Target: DUF4878 domain-containing protein from Alcaligenaceae.

Target sequence: MSFGFFLTACGGSSKPYEKTAIEFIEAMYNGQGDKVQKMIYIPAEELKEPGIEEMVKGKMAAAAHDAKKQADQYGGLKNVTVLESSHDESGKRADVRLALAFKNGPEGSREERVDLIKDGSTWKVNLD

Starting nanobody, numbered sequentially: QVQLQESGGGLVQAGGSLRLSCAASGRTLSNYIMGWFRQAPGKEREFVAAVLGSGGVFYNADSVKGRFTISRDNAKNTVSLQMNSLKPEDTAVYYCAAVDKDKKVRKENFYWGQGTQVTVSS

Modelled complex:
Amino acid sequence: MSFGFFLTACGGSSKPYEKTAIEFIEAMYNGQGDKVQKMIYIPAEELKEPGIEEMVKGKMAAAAHDAKKQADQYGGLKNVTVLESSHDESGKRADVRLALAFKNGPEGSREERVDLIKDGSTWKVNLD
Amino acid sequence: QVQLQESGGGLVQAGGSLRLSCAASGRTLSNYIMGWFRQAPGKEREFVAAVLGSGGVFYNADSVKGRFTISRDNAKNTVSLQMNSLKPEDTAVYYCAAVDKDKKVRKENFYWGQGTQVTVSS
């Protein structure tokens, strides 16, 4: 009895961490570095260190620039689809797997995985 | 493994310009996120500017935006900081810093130069 297990959410509501993951990937592949950098989780201990926040933000802006260059080779990002997602028992950590389609690229050619942490009432992307 | 050496510091009058240079050895700059930091007497070290990756993306602290320009020369394996419209508040020891781009941006992963003094007189 090995019919594949469907792990995607059923029903009509979007999960907040899925929305955050989609928004993050869209921002990355559209080169929106300012938006990407606001979505990154930085632990409070690291925020106290001089320059850490600025260097993390800069690293993410460069990553978005590069992701856009990759997408542009295929005419740009077309859409992003959630393949599956889950959260831990605490409800404060989540993992989302996404499929990316490019306008002129091979179908099903790219998948991304986004780890998320709930920071207060807001979901942030965890790079650790 | 990367070694950093700053140069170009000195005394300059307010409104003047100065160009700092950071020579890297041991490794190529393309493997590192490069930045400039500064520390004034009695203050914490603060971020000034960073240049990231081969894409030429850079980021400046608000206090120096429009006045300071960071640049990278991969052929010479150097990073420079052009400082224009200098103010007495810019007086500090300026440090070049590097983080391996494959490592987390954390305090223990920074390589630092020795620093170069910049003094801006009024």

All structures and rankings reflect computational predictions of the interface, not laboratory measurements.

## Design 1

The starting nanobody, the initial reference, received I33→T in CDR1 and K103→G and F110→E in CDR3. I33 had contacted target M55 and K59, the K103 backbone had hydrogen-bonded to target K59, and F110 had rested against target I52 and M55. The design ranked lower. No reliable binding pose emerged, although a carboxylate at position 110 would plausibly suit its hydrophobic neighbours poorly.

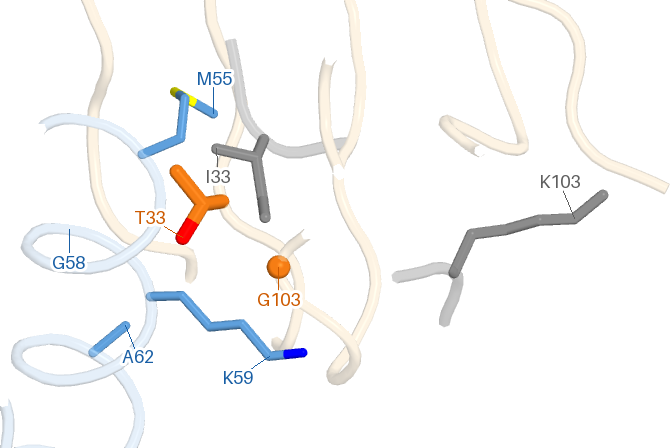
I33→T and K103→G, with old side chains gray, new ones orange, and target M55, G58, K59 and A62 blue. Each close-up shows one of several predicted models, with close polar atoms joined by dashes; only those that persist from model to model count as bonds in the text.

## Design 2

V57→K replaced a CDR2 residue touching target A61, A62 and H65, and K101→R a CDR3 residue whose backbone bonded to target K59. The ranking was essentially unchanged, and the reference was retained. R101 formed a salt bridge with target D66, whereas binder K57 only grazed target A61, so gains and losses may have cancelled.

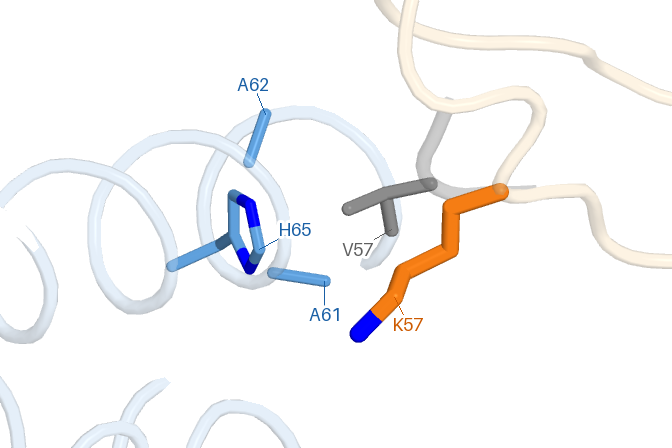
V57→K beside target A61, A62 and H65.

## Design 3

L52→F and V57→H altered CDR2, where L52 had touched target G58 and V57 had met target A61, A62 and H65. This design ranked far higher and became the reference. F52 spread across target M55, G58, K59 and A62, while H57 kept the A62 contact. Glycine leaves room on a helix surface that a phenyl ring probably fills better than leucine, though neither mutation was tested alone.

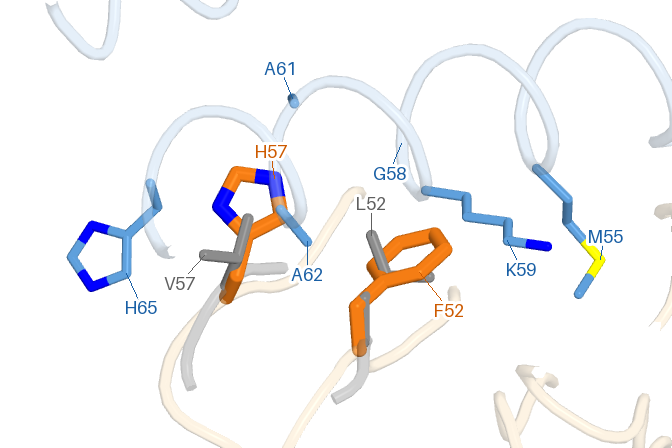
L52→F and V57→H with target M55, G58, K59, A61, A62 and H65.

## Design 4

L29→V, I33→D and K104→T were combined. L29 in CDR1 had no persistent contact, I33 lay against target M55 and K59, and K104 in CDR3 held target D128 through a salt bridge and a hydrogen bond to its backbone. The combination ranked higher and was carried forward as the reference. D33 paired with target K59, and T104 hydrogen-bonded to target D128 while also touching L127; V29 remained unengaged. Elsewhere, binder H57 gained a hydrogen bond to target D66. Better polar complementarity may explain the shared gain.

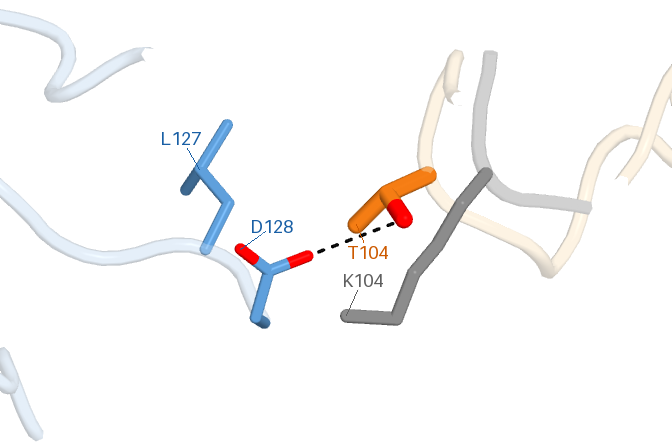
K104→T beside target L127 and D128.

## Design 5

R106→S and K107→F replaced adjacent CDR3 residues. R106 had touched target P43 and E46 and formed a salt bridge with D128; K107 had paired with target E49 and bonded through its backbone to E46. The result ranked far below the reference. S106 hydrogen-bonded to target E46, and F107 kept the backbone bond and E49 contact, but both salt bridges disappeared. Removing both positive charges beside this acidic region was probably costly.

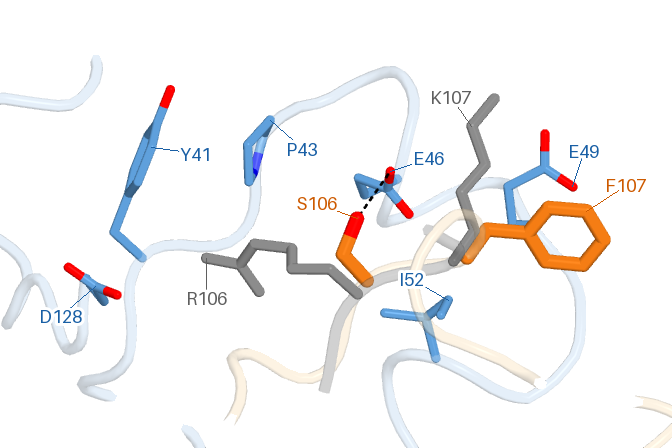
R106→S and K107→F with target Y41, P43, E46, E49, I52 and D128.

## Design 6

F52→W changed the ring covering target M55, G58, K59 and A62, and F110→S the ring against target I52 and M55. The pair ranked much lower. W52 hydrogen-bonded to the target G58 backbone but lost M55, and S110 scarcely reached I52 or M55. Reduced hydrophobic coverage around M55, from either mutation, was a likely cause.

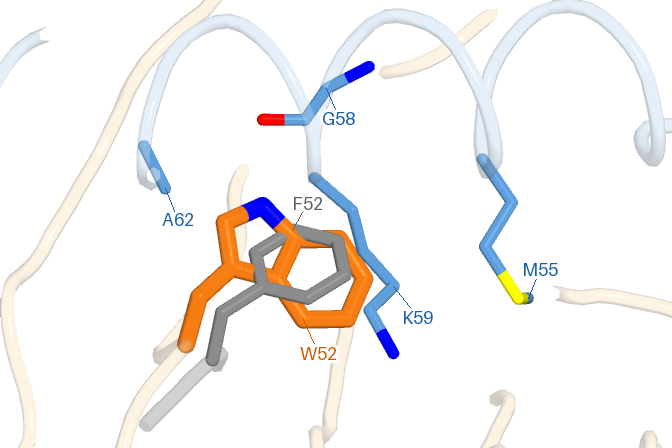
F52→W with target M55, G58, K59 and A62.

## Design 7

K107→T and F110→P affected the residues contacting target E46 and E49, and target I52 and M55, respectively. A large drop in rank followed. T107 only brushed target E46 and I52, while P110 retained I52 alone. Binder V105 also lost target M55, suggesting that proline may have disturbed the loop as well as removing an aromatic surface.

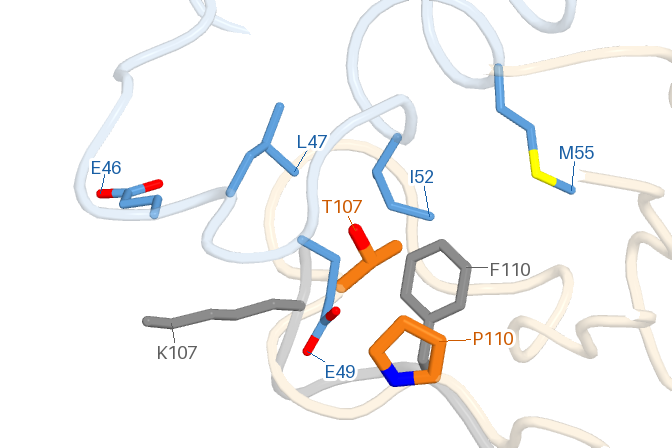
K107→T and F110→P with target E46, L47, E49, I52 and M55.

## Design 8

H57→P and Y59→K in CDR2 accompanied V105→R in CDR3. H57 had contacted target A62, H65 and D66, Y59 target K57 and G58, and V105 target M55 and V56. This variant ranked far lower. P57 kept only target A62, and the binder's new K59 made marginal contacts. R105 touched target V56 but lay close to the target's positively charged K59. Repulsion, lost aromatic packing and the missing D66 hydrogen bond could all have contributed.

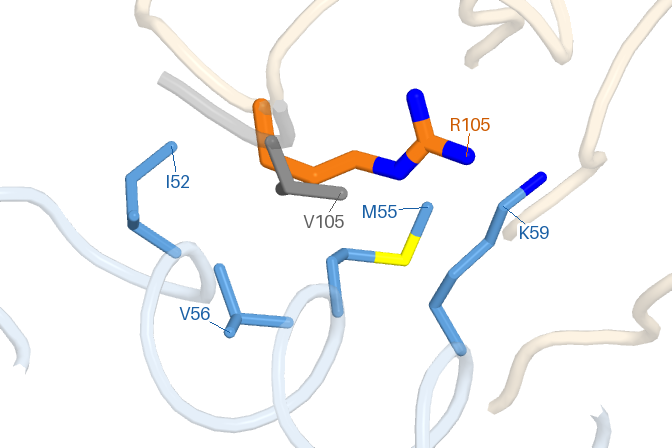
V105→R with target I52, M55, V56 and K59.

## Design 9

CDR3 received V99→L, V105→A and F110→Y. V99 had grazed target M55, V105 had packed against target M55 and V56, and F110 against target I52 and M55. The design ranked below the reference. Y110 preserved both contacts, but A105 only skimmed target I52 and V56, and L99 just reached target K59. Alanine was perhaps too small for the hydrophobic patch, although its effect was not isolated.

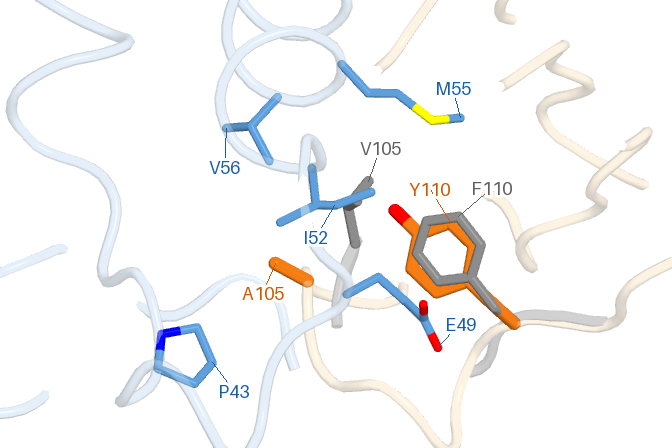
V105→A and F110→Y with target P43, E49, I52, M55 and V56, the old binder superimposed on the new pose.

## Design 10

Y59→W replaced the ring on target K57 and G58, and R106→M the residue contacting target P43, E46 and D128. Together they ranked lower. W59 kept its packing, added target A61 and hydrogen-bonded to target E54. M106 retained P43 and E46 without the D128 salt bridge, and binder T104 lost its packing against target L127 and D128. Losses at the target's C-terminus apparently outweighed the added contacts.

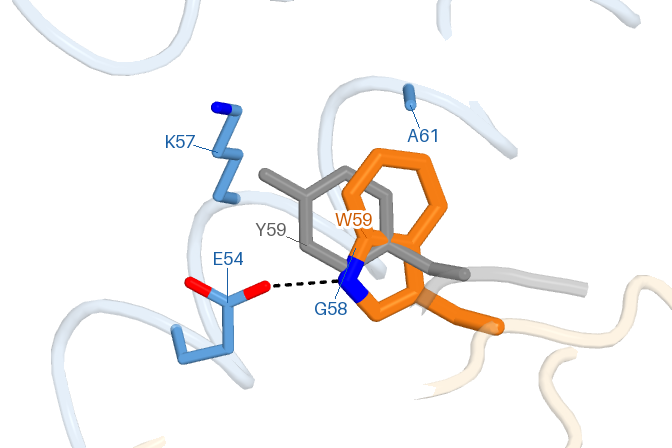
Y59→W with target E54, K57, G58 and A61.

## Design 11

Y59→A was paired with V99→E; Y59 had lain on target K57 and G58, and V99 had lightly touched target M55. The ranking fell. E99 formed a salt bridge with target K59, but A59 made no lasting contact, and the binder's framework residues F37 and F47 lost target M55. The new charge pair seemingly could not replace the aromatic packing.

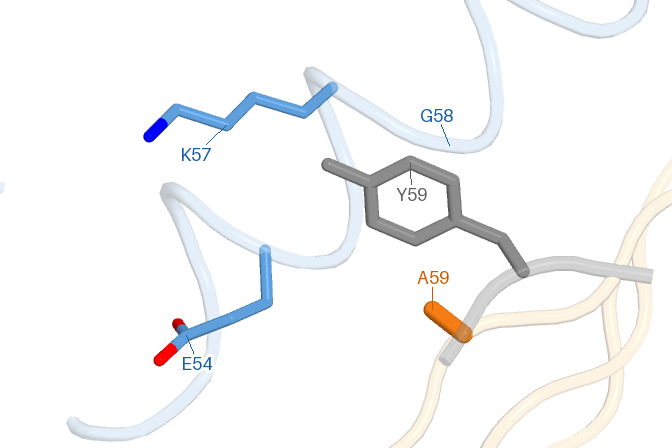
Y59→A with target E54, K57 and G58.

## Design 12

N31→D altered a CDR1 residue without stable contacts, and K107→A the salt-bridge partner of target E49. The design ranked about level with the reference, which was kept. D31 stayed unengaged, while A107 still touched target E49 and bonded through its backbone to target E46. The E49 salt bridge therefore appeared dispensable.

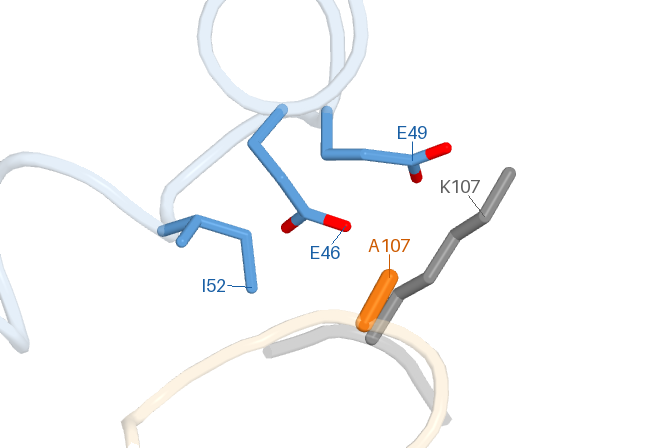
K107→A with target E46, E49 and I52.

## Design 13

Y59→F changed the residue on target K57 and G58, and R106→K the residue meeting target P43, E46 and D128. The ranking hardly moved, and neither mutation was adopted. F59 retained both contacts, and K106 kept E46 and the D128 salt bridge. A ring and a positive charge seemed to matter more than the tyrosine hydroxyl or arginine specifically.

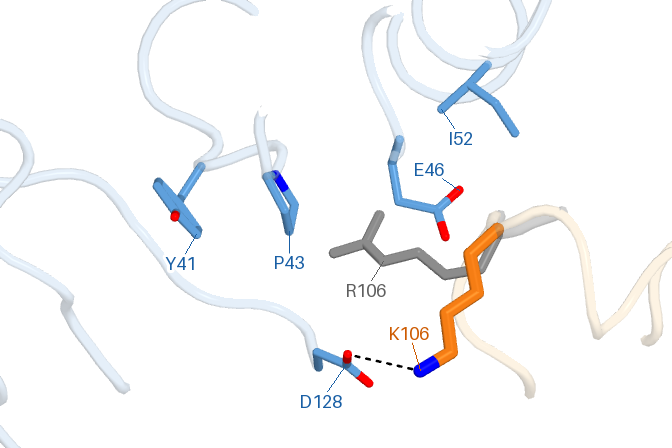
R106→K with target Y41, P43, E46, I52 and D128.

## Design 14

G55→N in CDR2 was combined with V99→L. Binder G55 had no persistent contact, and V99 only a marginal one with target M55. Ranking higher, this design became the reference. N55 lightly touched target D66, L99 grazed target M55 and K59, and binder K103 lost its backbone bond to K59. These contacts did not explain the improvement.

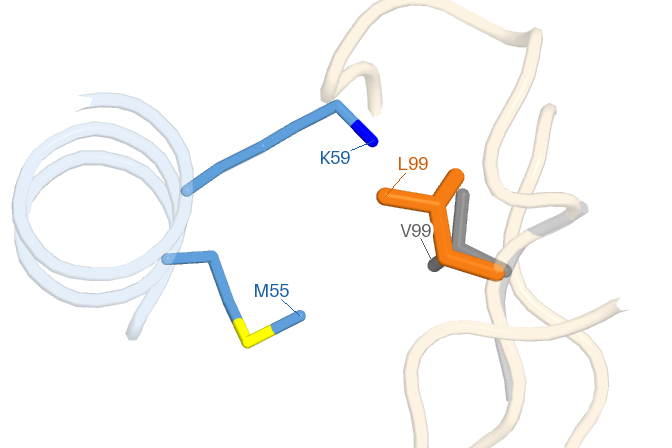
V99→L beside target M55 and K59.

## Design 15

T28→P, K101→M and K107→A were introduced. T28 in CDR1 had no stable contact, the K101 backbone bonded to target K59, and K107 engaged target E46 and E49. The rank was comparable, leaving the reference in place. P28 remained unengaged, and M101 and A107 preserved their backbone hydrogen bonds, which probably explains why these side chains were replaceable.

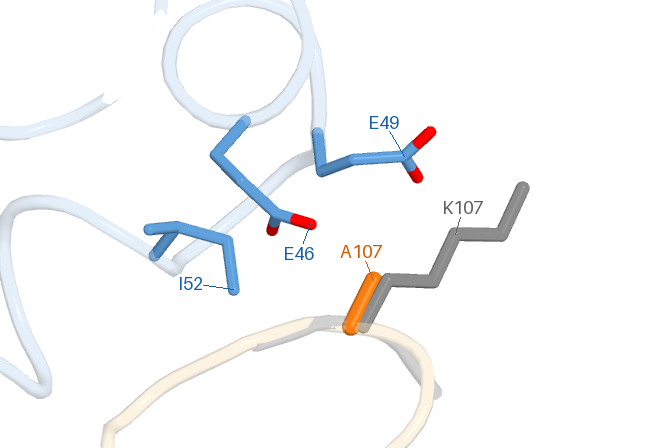
K107→A beside target E46, E49 and I52.

## Final design and interface preferences

Design 14 was the best overall and ranked far higher than the starting nanobody. It carried L29→V, I33→D, L52→F, G55→N, V57→H, V99→L and K104→T, and its interface was predicted with confidence.

Final sequence: QVQLQESGGGLVQAGGSLRLSCAASGRTVSNYDMGWFRQAPGKEREFVAAVFGSNGHFYNADSVKGRFTISRDNAKNTVSLQMNSLKPEDTAVYYCAALDKDKTVRKENFYWGQGTQVTVSS

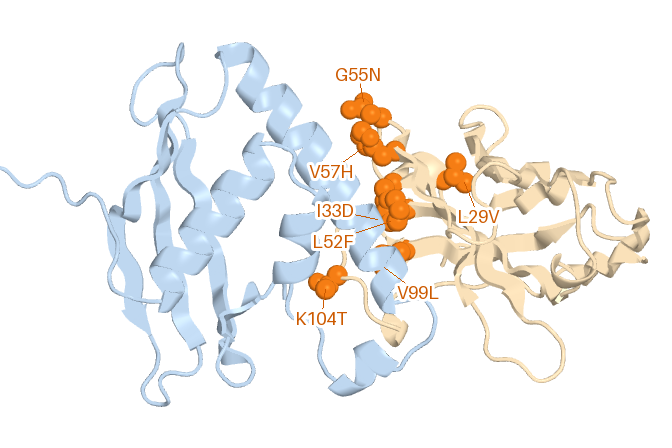
The final complex, with the target pale blue, the binder pale orange and side chains differing from the start as orange spheres.

Because mutations always came in groups, individual preferences remain inferences. The predictions favored hydrophobic coverage of the target helix around I52, M55, V56 and G58, supplied by binder F52, V105 and F110, framework F37 and F47, and tyrosine or phenylalanine at position 59. Around this core, they favored binder D33 opposite target K59, H57 opposite target D66, and T104 plus arginine or lysine at 106 opposite target D128. Binder positions 101 and 107 bonded through the backbone and tolerated other side chains. The predictions disfavored designs that removed the ring at binder position 59 or 110, placed alanine or arginine at 105, or neutralized 106.